How does a small protein grip a surface where greasy side chains lie right beside charged ones? Our target, a metal-binding protein from Notoacmeibacter, poses that problem: leucines, isoleucines and a methionine share the site with arginines and an aspartate.

Here is the target: MSNDPSINADREGTLLLCRLCWEESGAVVDRWKKRAAKSGIQVQMVDCMAACDHGPSGALAAPGAWTYLLGHLKEADGDALFWGATALARSKDGLLPWDYRPARYRKIIRGRIPPIAAGQ

And here is the starting binder, a minibinder of 69 residues: GKSREERAAEAAEELLKKIKEGKIIKSAIGELDDMIAAVFEDEDGDIYYLTVDKKDKNKVLHFFKVSKQ

The binder meets the site with a helix and four strands, and a script chooses the swaps. Every structure and outcome we discuss is computed, with each design judged at its predicted interface, and none is measured.

We begin with A8->N/G30->D/H62->F. Binder A8 rests on target M49, G30 grazes target P114, and H62 lies against target L69. With these swaps, predicted affinity rises sharply, and this becomes the best design so far. F62 reaches target M49, A51, L69 and R110, D30 settles on P114, and N8 brushes C48 and A50. A nonpolar ring plausibly suits that largely greasy patch, though the three swaps share the credit.

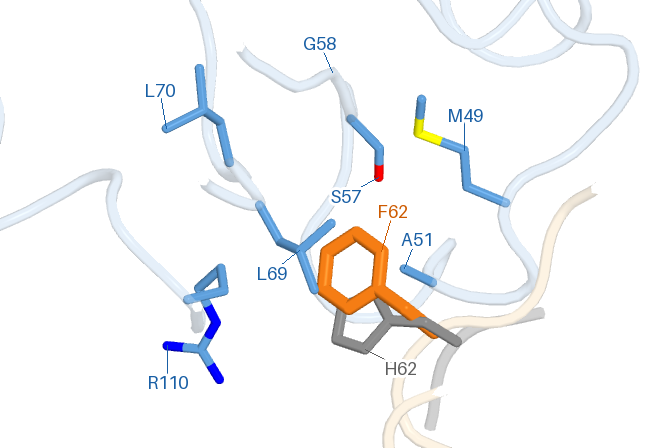
H62->F beside target M49, A51, L69 and R110, with the old side chain gray, the new one orange and target residues blue. Dashes in these pictures mark polar contacts in a single prediction; only those that persist from model to model count as bonds in the text.

On that design we try R4->E/F40->M/F62->D. Binder R4 touches target L20, C48 and C52, F40 skims target I116, and F62 has the contacts we just saw. Once these are introduced, computed affinity falls steeply. D62 forms a salt bridge with target R110 but gives up M49 and A51, while E4 sits near the like charge of target D53. Lost packing and repulsion may both contribute.

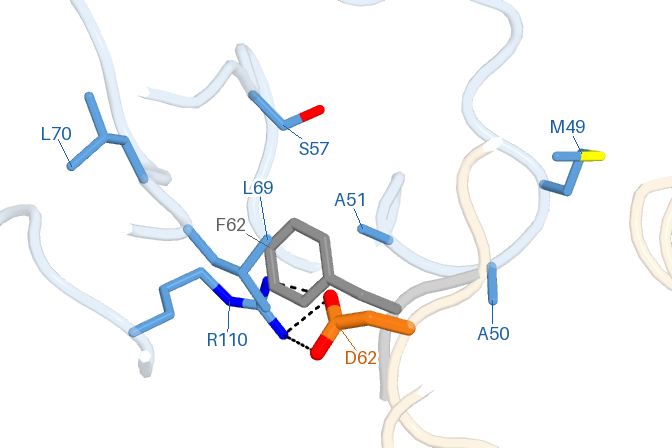
F62->D among target M49, A51, L69 and R110.

Next comes R7->Y/A38->I/F64->M. Binder R7 forms a salt bridge with target D47, A38 grazes target I113, and F64 covers target V46, M49 and L69. The predicted consequence is weaker binding. Y7 leans on target L20 and D47 without the charge pairing, and M64 trades V46 and L69 for L16. Either loss could matter, as could I38.

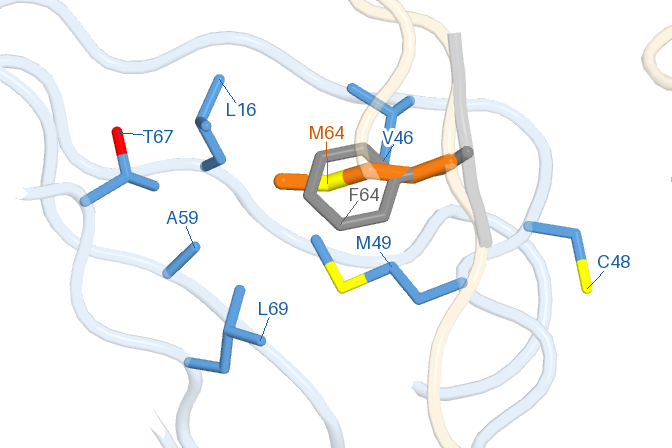
F64->M near target L16, V46, M49 and L69.

E41->K reverses a binder charge that only brushes target I116. With this swap, modelled affinity stays about where it was. K41 does pack against I116, but the contact is probably too peripheral to count.

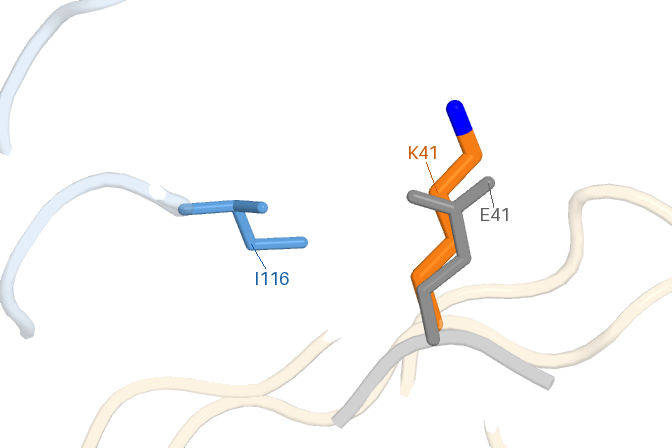
E41->K next to target I116.

R4->I replaces the binder arginine lying on target L20, C48 and C52. With isoleucine introduced, predicted affinity holds steady. I4 touches the same three residues, which suggests that the arginine's charge contributes little.

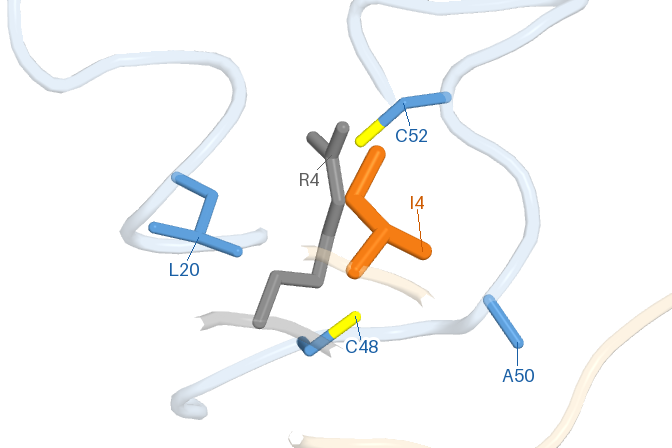
R4->I with target L20, C48 and C52.

Y49->V shrinks a binder side chain that spans target T67 and I113. The computed consequence is weakened binding. V49 keeps only I113, the binder shifts, and its K26, A28 and A37 lose their packing on target I116, P114 and I113, respectively. The large ring seems to help seat the whole sheet.

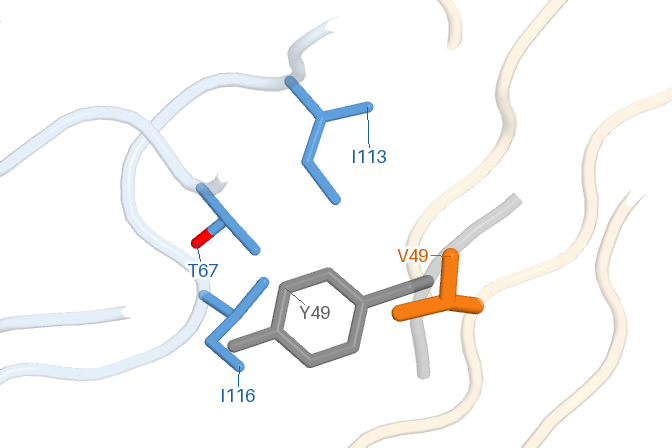
Y49->V near target T67, I113 and I116.

Now we take A38->I alone, at a binder position that hardly reaches target I113. With this swap, expected affinity falls. I38 is still only in glancing contact, and binder Y49 even gains a hydrogen bond to target T67, so the contacts don't explain the drop. This swap may also account for some of the loss when it accompanied R7->Y/F64->M.

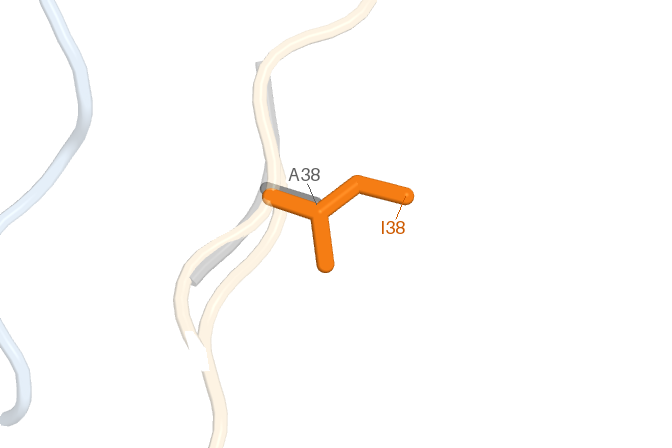
A38->I, with no target residue near enough to draw.

In R4->W/A28->I/F62->D, we change binder R4 on target L20, C48 and C52, A28 on target P114, and F62 on the patch around target L69. With these introduced, predicted affinity plunges. The binder has no reliable placement, so we cannot read its contacts. Both variants carrying D62 fare badly, though neither isolates it.

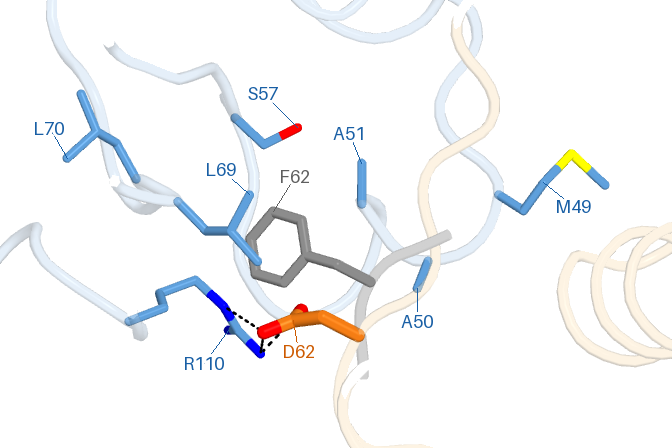
F62->D with target M49, A51, L69 and R110.

A38->I/L50->F/L61->I alters three marginal contacts: binder A38 and L50 skim target I113, and L61 skims target M49, A50 and A51. The modelled consequence is much weaker binding. I38 and F50 make no lasting contact, I61 stays marginal, and binder A28 and T51 lose their hold on target P114 and I113. Perhaps the added bulk disturbs the binder's own core.

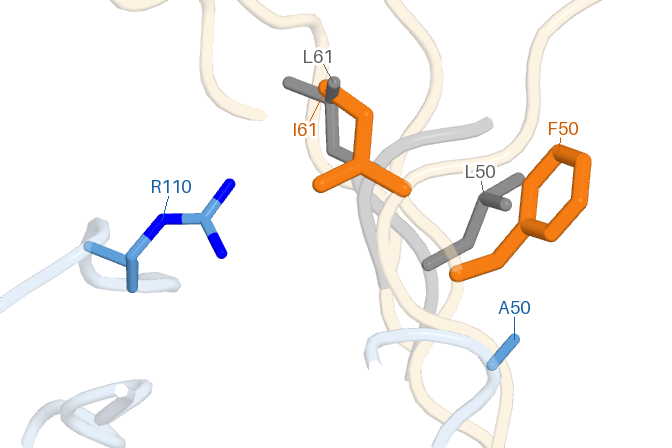
L61->I/L50->F with target A50 and R110.

R4->P returns to the binder's helix, where arginine touches target L20, C48 and C52. With proline, predicted affinity rises substantially, and this is now the best design so far. P4 packs on target L20 and D47, and binder E5 joins it on L20. Since isoleucine made no difference, greasiness alone is an unlikely reason. Proline is comfortable at the start of a helix, and its rigid ring may set this one more favorably against the target.

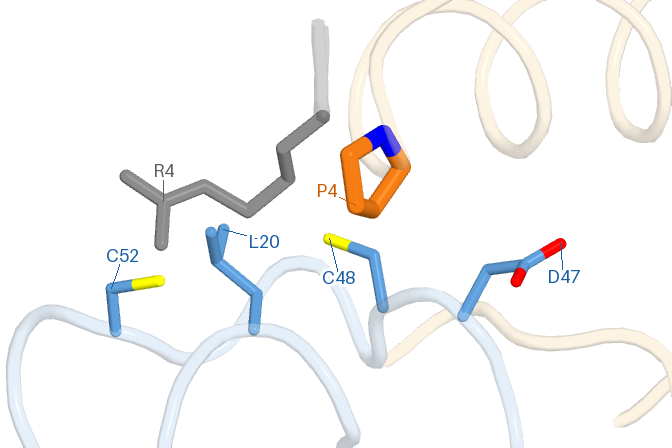
R4->P among target L20, D47, C48 and C52.

With proline in place, we try N8->F/D30->E/V39->A. Binder N8 touches target C48, D30 touches target P114, and V39 bridges target I113 and I116. With these swaps introduced, computed affinity drops. F8 moves to target A50, E30 adds target W66, and A39 loses I113. Binder P4 and R7 also stop packing on target D47, and E5 leaves L20, so a displaced helix and thinner packing on the sheet are both plausible causes.

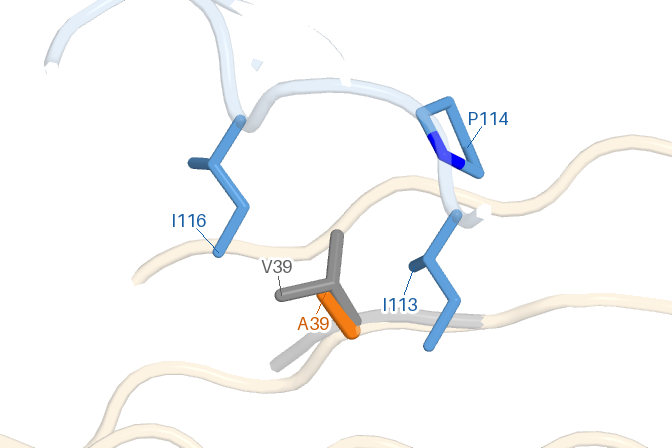
V39->A beside target I113, P114 and I116.

D33->E lengthens a binder loop residue with no stable target contact. The predicted consequence is preserved binding. E33 finds no partner either, and presumably keeps the same charge in solvent.

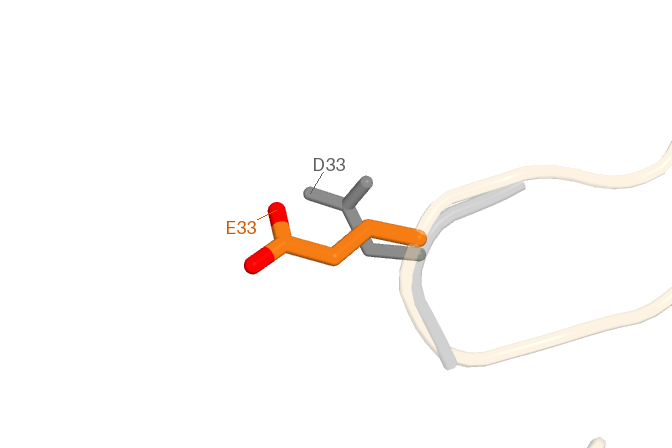
D33->E, with no target residue within drawing range.

Consider I29->V/V39->L/K65->D. Binder I29 grazes target P114, V39 sits on target I113 and I116, and K65 brushes target V46. With these swaps, modelled affinity falls a long way. No dependable pose emerges. Leucine might fit poorly where valine did, but we cannot separate that from the other swaps.

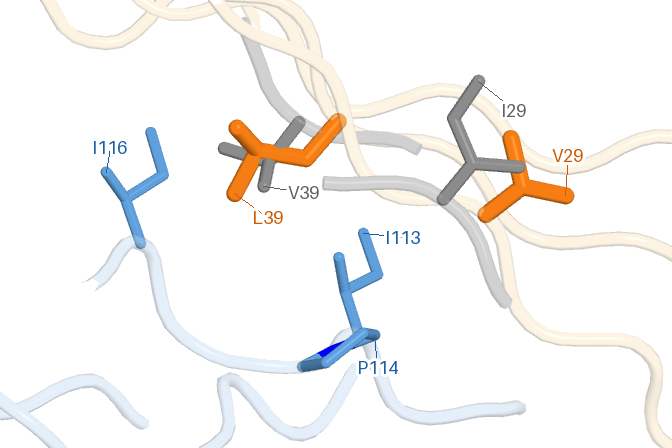
V39->L/I29->V near target I113, P114 and I116.

Then we have N8->K/L32->M/F62->W. Binder N8 lies on target C48, L32 on target R112, and F62 on target M49, A51, L69 and R110. After their introduction, predicted affinity declines. W62 adds target H54, S57 and L70, and M32 keeps R112. But K8 moves to target A50, while binder P4 loses D47 and E5 loses L20. Both variants that replace N8 lose these helix contacts, hinting that a larger residue there pushes the helix aside.

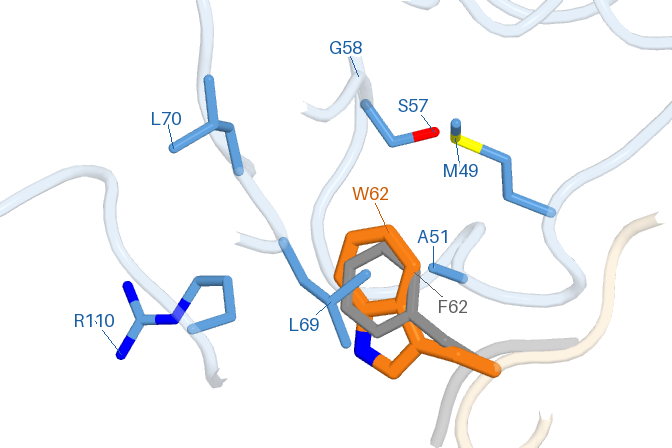
F62->W among target M49, A51, S57, L69, L70 and R110.

K26->I/S27->L/A37->N changes binder K26 on target I116, S27 at the fringe of target I116 and Q120, and A37 on target I113. The computed consequence is greatly weakened binding. The binder's position becomes uncertain. A polar amide pressed against isoleucine could be costly, though the swaps on the first strand may be equally responsible.

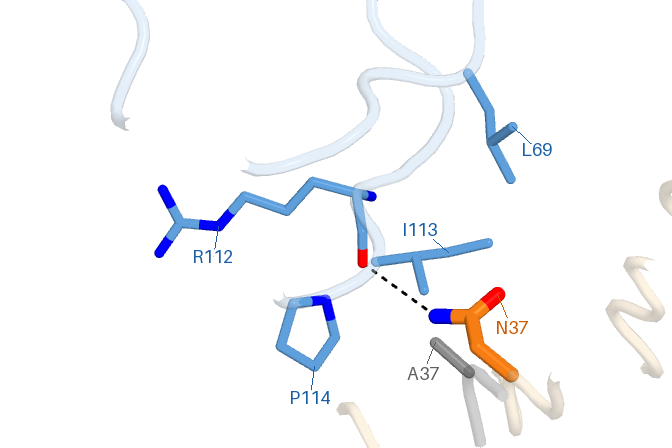
A37->N with target L69, R112, I113 and P114.

L32->S removes a binder leucine that leans on target R112. With serine, expected affinity is essentially unchanged. S32 has no persistent contact, while binder D30 picks up target W66. The leucine's contact is either minor or compensated.

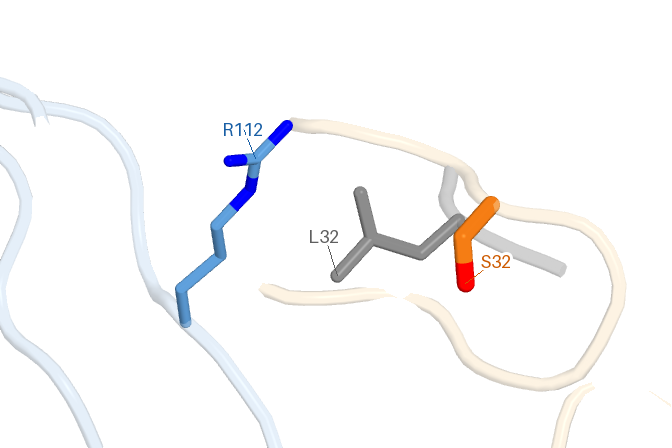
L32->S beside target R112.

E41->L puts a hydrophobic side chain where the binder's glutamate skims target I116. With leucine introduced, predicted affinity holds level. L41 also only skims I116, and new contacts from binder L32 to target W66 and from binder Q69 to target Q44 bring no evident gain. As with lysine, the position looks tolerant.

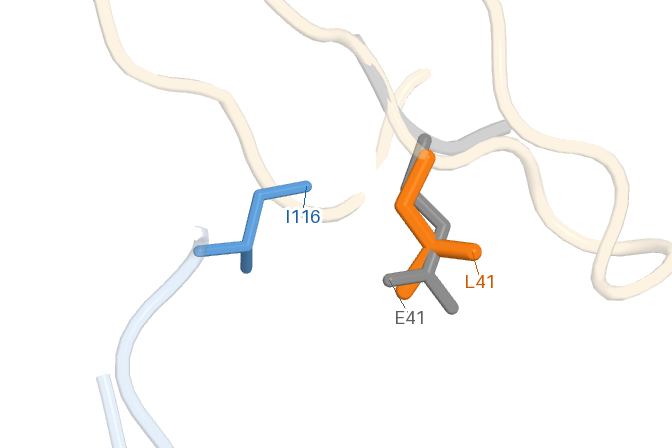
E41->L beside target I116.

S67->A removes a binder hydroxyl in light contact with target Q44. The modelled consequence is that binding is maintained. A67 brushes Q44 just as lightly, so the hydroxyl appears dispensable.

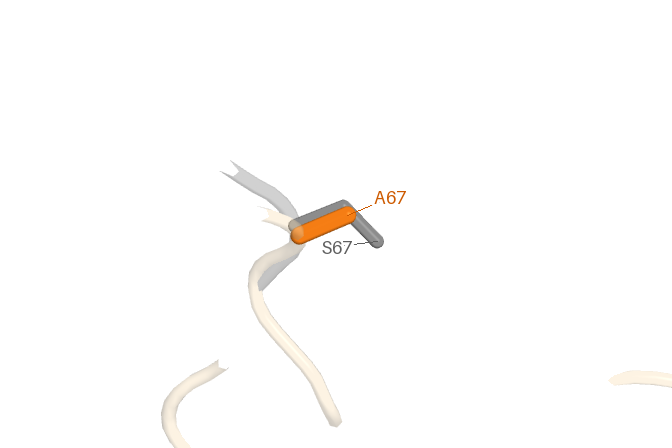
S67->A, with no target residue close enough to show.

The best design overall therefore carries R4->P/A8->N/G30->D/H62->F. It has a confidently modelled interface and is predicted to bind far better than the starting design.

Its sequence is: GKSPEERNAEAAEELLKKIKEGKIIKSAIDELDDMIAAVFEDEDGDIYYLTVDKKDKNKVLFFFKVSKQ

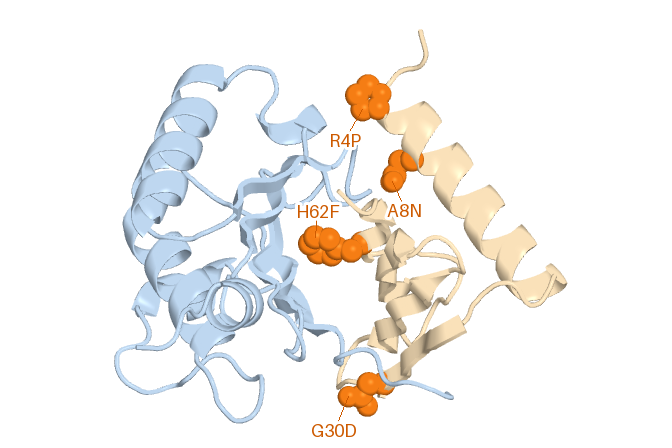
The final complex, with the target pale blue, the binder pale orange and the side chains that differ from the start as orange spheres.

So what does this target want? The predictions favor nonpolar packing across the binder's sheet. Binder F62 and F64 cover the patch around target M49 and L69, alongside a backbone hydrogen bond from binder F63 to M49, and binder V66 meets target L16. The ring of binder Y49 spans target T67 and I113, with compact A37, V39 and T51 around that isoleucine and A28 and D30 on target P114. On the helix, they favor proline at binder position 4 against target L20 and D47, in a design that also has R7 paired with D47 and a modest N8 on target C48. Of these residues, only P4 and Y49 are supported by single swaps.

The predictions argue against shrinking binder Y49 to valine or enlarging A38 to isoleucine and, less certainly, against aspartate at 62 or a large side chain at 8. Binder positions 32, 33, 41 and 67 accept the swaps tried. Extra contacts alone are a poor guide: the computed results favor keeping the sheet and the helix seated together.